The surface that the binder covered on this target, a DUF3598 domain-containing protein from Euryarchaeota, was a stretch of β-strands and their adjoining loops, with nonpolar, polar and charged side chains mixed across it. The binder was a nanobody of 117 residues. All structures and reported effects on binding came from computation, and none from experiment.

Target sequence: MNGNTNKTDAFLKNTSIWEGEFTNYVNRAGGVTQQGKIIIETEFQNGIVIQRNIFVRPDGTRSNYVGIARMRIEGNKLLWDGETEEDPNTGAKIRNHSFEGFVTDDQIYILETYDEVLPAGDVERRRNTTHYCFLSESEAVMTANVYVNDELLVFAYTRLWKKK

Starting nanobody: QVQLQESGGGLVQPGGSLRLSCAASGFTFSSWHMRWYRQAPGEEREFVAFITAGKGRTNYADSVKGRFTISRDNGKNTLYLQMNSLKPEDTAVYFCVAYLGSFVESWGQGTQVTVSS

Residues are numbered sequentially along each chain, without an antibody numbering scheme. Every swap was made in the binder, on the running best. That was initially the starting nanobody, which could not be placed on the target with confidence.

In round 1, Ser31→Ala in CDR1 and Asn59→Ser in CDR2 tightened the binder's predicted hold on the target. A credible pose emerged, with Ala31 against the target's Arg28 and Ser59 resting on the target's Pro119 and hydrogen-bonding to its backbone. Small side chains may have let the binder approach these two loops closely, though neither swap could be credited alone. Both were carried forward.

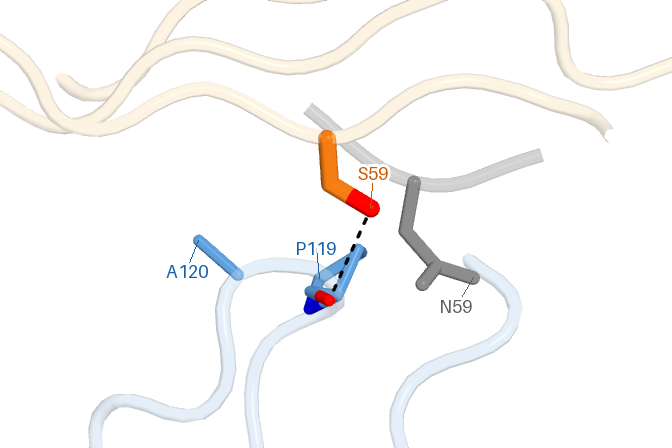
Asn59→Ser beside the target's Pro119 and Ala120, with the old side chain gray, the new one orange and target residues blue, as in all the close-ups. These views use one predicted model apiece and draw its polar contacts as dashes; a bond that most other predictions lack is treated as absent in the text.

In round 2, the computed effect of Ala53→Ser and Arg57→Lys, both in CDR2, was a reduction in binding. The variant had no reliable pose. Ala53 had made no stable contact, but the binder's Arg57 had formed a salt bridge with the target's Asp122 and a hydrogen bond to the backbone of its Ala120. Lysine keeps the charge but offers fewer hydrogen-bonding directions, which may have mattered. Neither swap was kept.

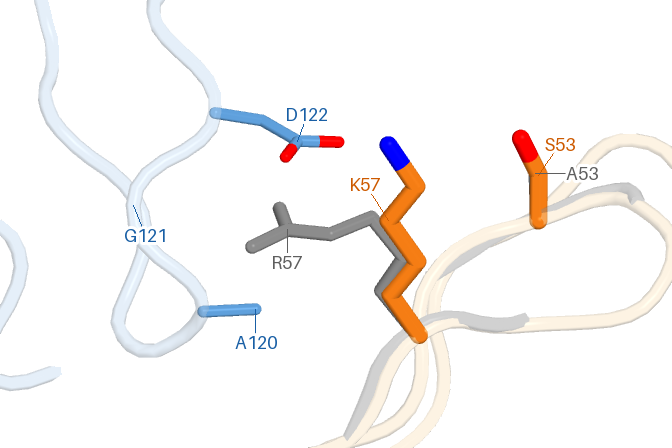
Arg57→Lys and Ala53→Ser, laid onto the earlier design's pose, near the target's Ala120, Gly121 and Asp122.

Round 3 compared Val104→Thr in CDR3 with the running best, and predicted binding was essentially flat. Valine had touched the target's Val26 and Val154. Threonine, similar in shape but more polar, kept only Val26, while the binder's Trp32 gained contact with that same residue and its Phe103 with the target's Ala144. These changes may have offset one another, and the running best stayed as it was.

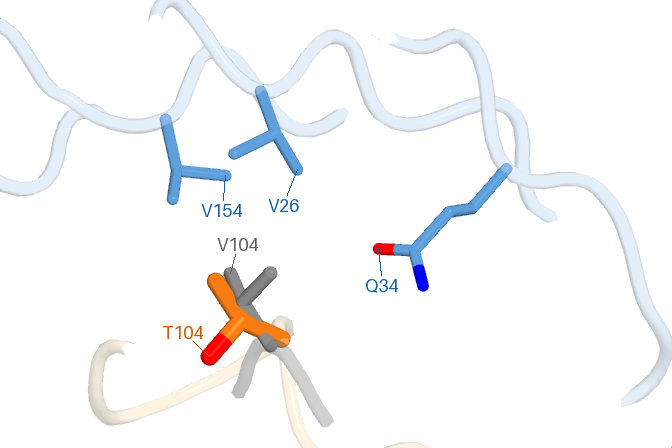
Val104→Thr among the target's Val26, Gln34 and Val154.

In the round 4 variant, with Phe50→Trp in CDR2 and Val104→Thr, modelled recognition of the target was better. Phe50 had lain against the target's Leu118, Pro119 and Ala120, and the larger indole exchanged Ala120 for Ala92. Thr104 now made a backbone hydrogen bond to the target's Gln34, and the binder's Gln1 engaged the target's Gln34 and Gln35, although Ser59 lost its hydrogen bond. Since Thr104 alone had been neutral, the gain seemed to come from tryptophan or from the combination. Both swaps were carried forward.

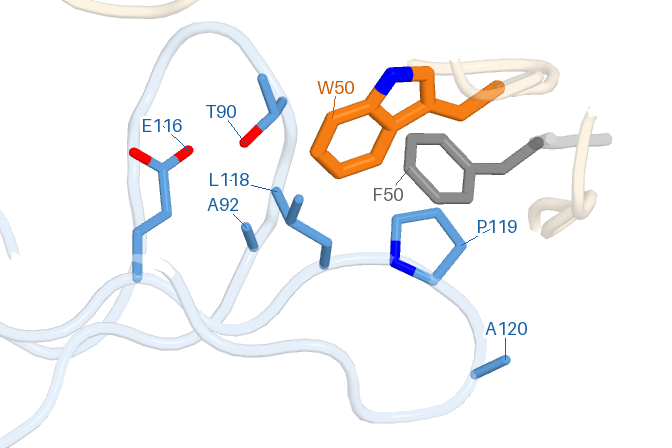
Phe50→Trp near the target's Ala92, Leu118, Pro119 and Ala120.

In round 5, Phe29→Ile in CDR1 and Phe103→Ser in CDR3 loosened the predicted hold. Position 29 had no lasting target contact with either residue. Phe103, however, had sat in a nonpolar patch formed by the target's Met142, Ala144, Val146 and Ala156, and serine kept only the backbone hydrogen bond to the target's Asn24. Uncovering that patch was the likelier cause, though Gln1 also lost its contacts. Both swaps were dropped.

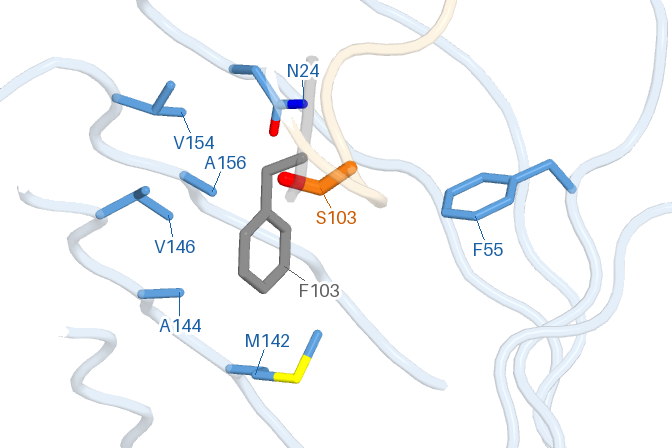
Phe103→Ser with the target's Asn24, Met142, Ala144, Val146 and Ala156.

In round 6, the effect of Gly54→Leu in CDR2 together with Phe103→Ser was a large reduction in computed binding. Neither residue at position 54 engaged the target steadily. Ser103 lost both the nonpolar patch and the bond to the target's Asn24, touching its Phe55 instead, and the binder's Leu100 came away from the target's Arg28. This suggested that CDR3 sat less securely without its aromatic ring. The pair was discarded.

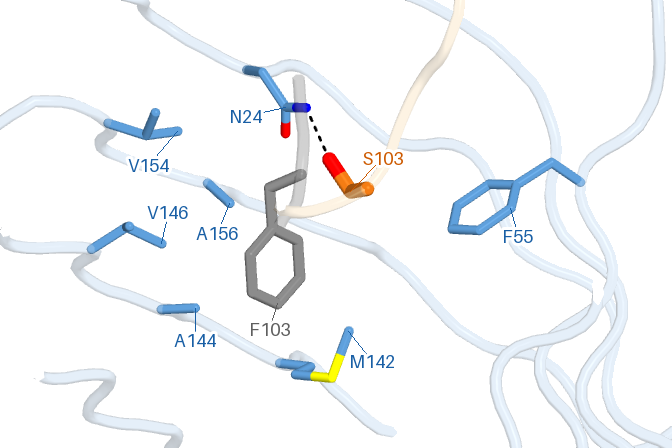
Phe103→Ser with the target's Asn24, Phe55, Met142 and Val146.

Round 7 tested Gly26→Trp and Phe27→Leu in CDR1, Thr52→Ile in CDR2 and Glu105→Val in CDR3, with a strongly negative outcome for predicted binding. The complex could no longer be modelled with confidence. Beforehand, Thr52 had rested on the target's Pro119, Gly26 and Glu105 had only grazed the target, and Phe27 had made no stable contact. Replacing a flexible glycine with tryptophan could have disturbed CDR1, but the contacts singled out no cause. None of the four was kept.

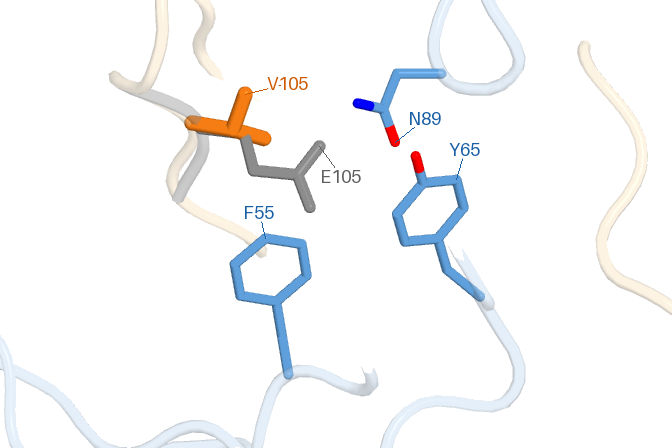
Glu105→Val, laid onto the earlier design's pose, near the target's Phe55, Tyr65 and Asn89.

In the round 8 variant, carrying Phe29→Ile and Ser30→Glu in CDR1 with Thr52→Ser and Gly54→Leu in CDR2, predicted recognition improved. Positions 29, 30 and 54 had no steady target contact before or after, and Ser52 gave up threonine's contact with the target's Pro119, merely brushing its Asp122. Nearby, Ser59 regained its hydrogen bond to Pro119 and touched the target's Ala120. The benefit may have been indirect, through the shape of the binder's loops, and could not be assigned to one swap. All four were carried forward.

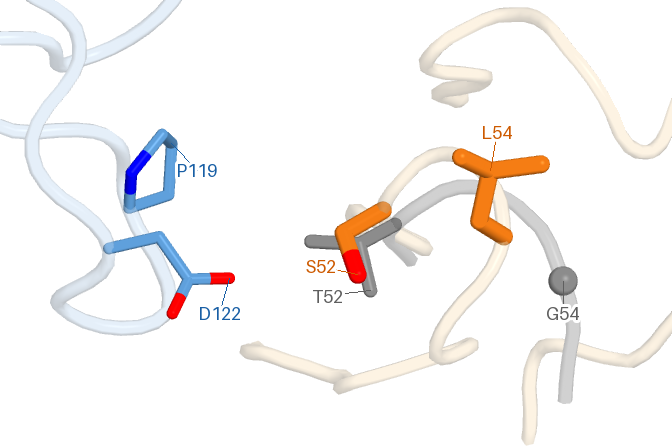
Thr52→Ser and Gly54→Leu near the target's Pro119 and Asp122.

In round 9, Arg57→Gly and Glu105→Val left the modelled hold much looser. Glycine removed the salt bridge to the target's Asp122. Val105 ended an unfavorable approach of glutamate to the target's Asp87, and moved from the target's Phe55 to its Tyr65 and Gln34. The pose shifted, and the binder's His33 lost the target's Leu118. Losing the salt bridge plausibly outweighed any relief from repulsion, though the swaps were not separated. Neither was retained.

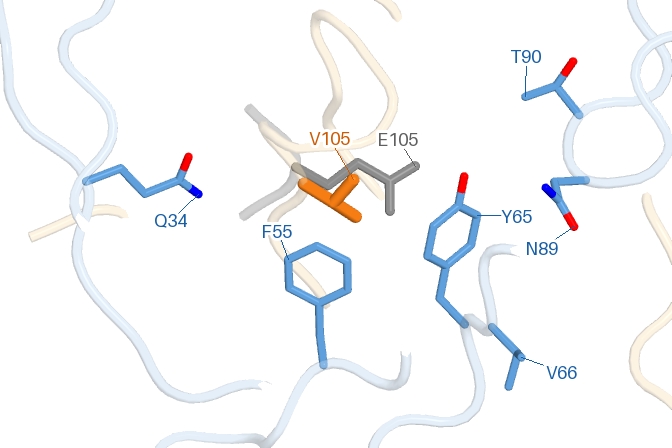
Glu105→Val near the target's Gln34, Phe55 and Tyr65.

In round 10, the predicted effect of Arg57→Lys with Gly101→Tyr in CDR3 was weaker binding. Lysine preserved the salt bridge to the target's Asp122. Gly101 had scarcely reached the target's Arg126, whereas tyrosine met its Val146, and the binder's Glu105 lost the target's Phe55. The contacts did not readily explain the decline, although lysine may have been a poorer partner for Asp122, or the loop may have needed glycine's flexibility. The running best was unchanged.

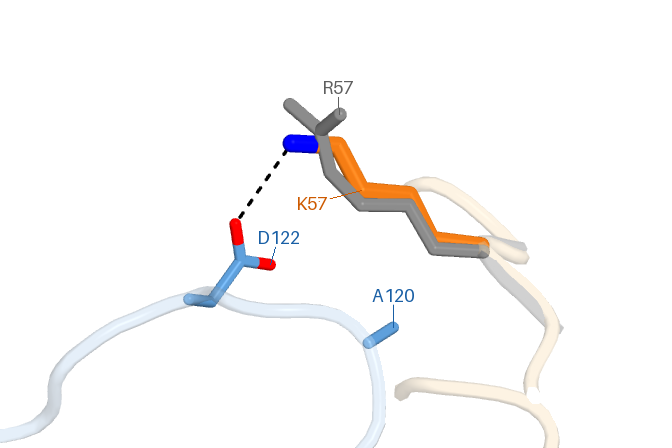
Arg57→Lys beside the target's Ala120 and Asp122.

Round 11 set Phe103→Ser alone against the running best, and the outcome was negative for computed binding. Serine kept the backbone bond to the target's Asn24 and touched its Phe55, but no longer covered its Met142, Ala144, Val146 and Ala156. This isolated a cost for the swap shared by rounds 5 and 6, most likely because a small polar side chain cannot bury that nonpolar surface. Phe103 stayed.

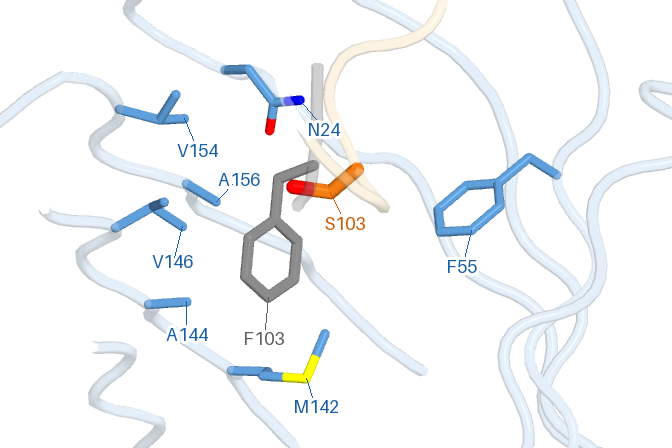
Phe103→Ser with the target's Asn24, Phe55, Met142, Ala144, Val146 and Ala156.

In the round 12 variant, with Ser59→Pro and Phe103→Tyr, recognition was predicted to be far poorer. Proline still lay against the target's Pro119 and Ala120 but could not donate serine's hydrogen bond. Tyrosine kept the contacts of phenylalanine and added a hydrogen bond to the target's Thr130, while the binder's His33 lost the target's Leu118. Proline may have strained the binder's backbone, or the hydroxyl may have been costly to bury. Both swaps were dropped.

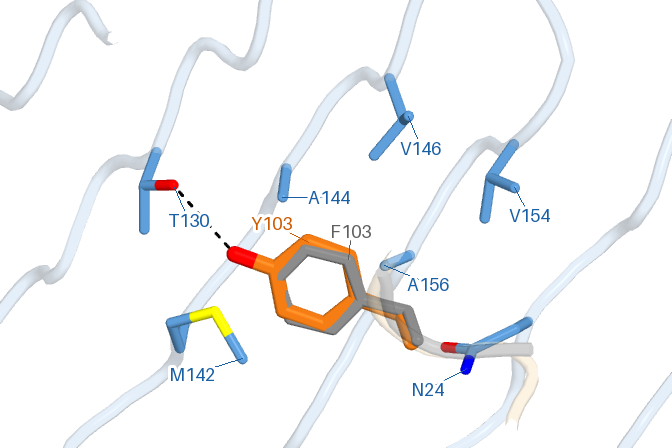
Phe103→Tyr with the target's Thr130, Met142, Ala144, Val146 and Ala156.

In round 13, Arg35→Lys in CDR1 left the predicted hold about as it was. Arginine had hydrogen-bonded to the backbone of the target's Asn89 and touched its Thr90, whereas lysine made no lasting contact. Meanwhile the binder's Arg45 and Trp107 picked up the target's Asn64. Either the contacts of Arg35 were worth little or such gains compensated. The swap was not adopted.

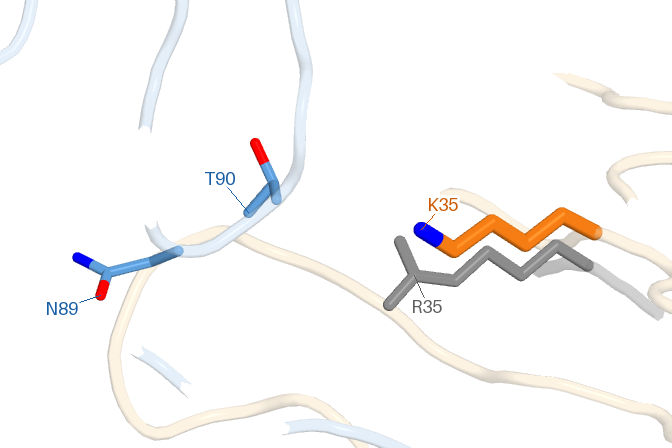
Arg35→Lys near the target's Asn89 and Thr90.

In round 14, the effect of Trp50→Phe, a return to the starting residue, was an improvement in modelled binding. Phenylalanine kept the target's Leu118 and Pro119 and recovered its Ala120. The binder's His33 gained the target's Glu124, its Phe47 reached Pro119, and its Arg45 no longer sat near the like-charged Arg57 of the target. The smaller ring perhaps let its neighbors settle closer. Given round 4, the preferred ring apparently depended on the surrounding sequence. Phe50 was carried forward.

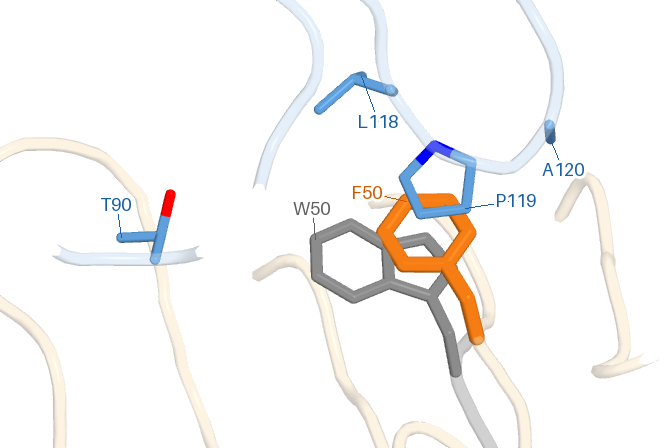
Trp50→Phe against the target's Leu118, Pro119 and Ala120.

Round 15 combined Gly26→Ala in CDR1, Phe50→Thr and Thr58→Ser in CDR2 and Tyr99→Trp in CDR3, and the outcome was sharply negative for predicted binding. Positions 26 and 58 remained at the fringe of the interface. Thr50 touched only the target's Pro119, and Trp99 traded tyrosine's hydrogen bond with the target's Glu116 for contact with its Thr90. The changes at 50 and 99 looked the most damaging, though neither was tested alone. All four were discarded.

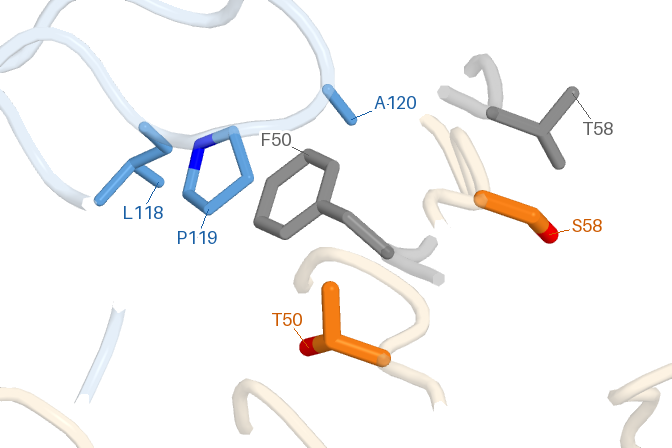
Phe50→Thr and Thr58→Ser near the target's Leu118, Pro119 and Ala120.

In the round 16 variant, with Tyr99→Phe, Phe103→Val, Thr104→Tyr and Glu105→Lys all in CDR3, computed recognition was much poorer. Lacking a hydroxyl, Phe99 lost the bond to the target's Glu116. Val103 reached only Val146 of the target's nonpolar patch. Tyr104 left the target's Gln34 and Val154 for its Asn24, Phe55 and Ala156, and Lys105 lost the target's Tyr65. With so much of the loop rearranged, no single swap could be blamed, and none was kept.

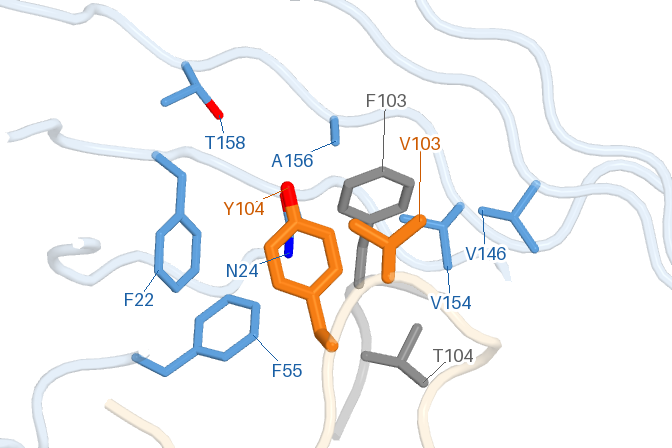
Phe103→Val and Thr104→Tyr near the target's Asn24, Phe55, Val146, Val154 and Ala156.

In round 17, Ala31→Gly loosened the binder's expected hold. The backbone hydrogen bond to the target's Arg28 survived, but the nonpolar contact with that residue disappeared along with the methyl group. That loss, perhaps with added flexibility in CDR1, probably accounted for the decline despite new contacts from the binder's Arg35 and Tyr99. Ala31 stayed.

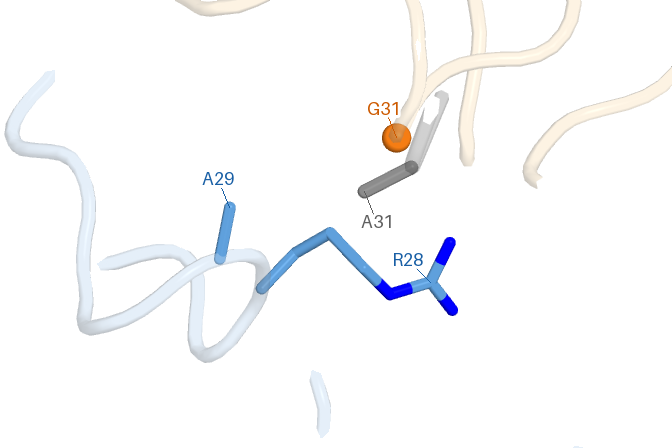
Ala31→Gly beside the target's Arg28 and Ala29.

In round 18, the effect of Ala31→Ser and Thr104→Met was a large drop in predicted binding. Serine kept both interactions with the target's Arg28. Methionine, however, left the target's Gln34 and Val154 for its Phe22, and the pose shifted, pulling the binder's Gln1 and Val2 from the target's Gln35 and Gln34. The longer side chain at 104 was the more plausible cause, although it was not isolated. Neither swap was kept.

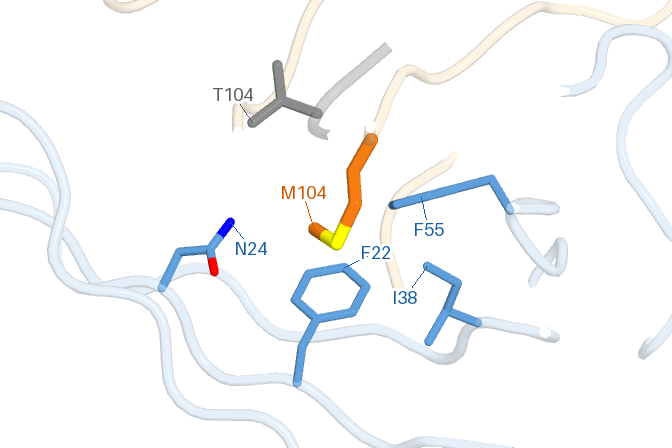
Thr104→Met, with the old binder laid onto the new pose, near the target's Phe22, Asn24, Ile38 and Phe55.

The best design overall was the one from round 14. It differed from the start by Phe29→Ile, Ser30→Glu, Ser31→Ala, Thr52→Ser, Gly54→Leu, Asn59→Ser and Val104→Thr, had a confidently modelled interface and was predicted to bind far better.

Final nanobody: QVQLQESGGGLVQPGGSLRLSCAASGFTIEAWHMRWYRQAPGEEREFVAFISALKGRTSYADSVKGRFTISRDNGKNTLYLQMNSLKPEDTAVYFCVAYLGSFTESWGQGTQVTVSS

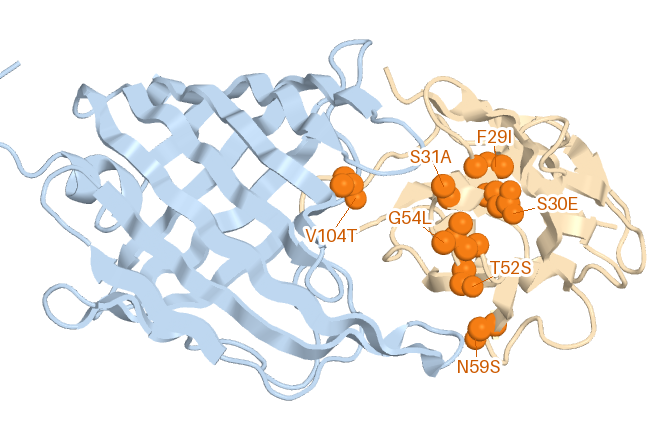
The whole final complex, with the target pale blue, the binder pale orange and the side chains that differ from the start as orange spheres.

The predictions favored a binder that covered two nonpolar areas of this target with aromatic rings. Phe103 filled the patch at the target's Met142, Ala144, Val146 and Ala156, while Phe50 lay on its Leu118, Pro119 and Ala120, where phenylalanine beat tryptophan in the later sequence. Small residues suited the approaches to the target's loops, with Ala31 against its Arg28 and Ser59 bonding to the backbone of its Pro119. Position 104 did well with a compact, branched threonine or valine near the target's Val154. The target's acidic residues were met by the binder's Arg57 at Asp122, Tyr99 at Glu116 and His33 at Glu124, although none of these pairings was tested in isolation.

The clearest things to avoid, according to the predictions, were serine at binder position 103 and glycine at 31. With less certainty, because the swaps came in combinations, they also disfavored replacing Arg57, Tyr99 or Glu105, and placing threonine at 50, proline at 59, valine or tyrosine at 103, or a long or bulky side chain at 104.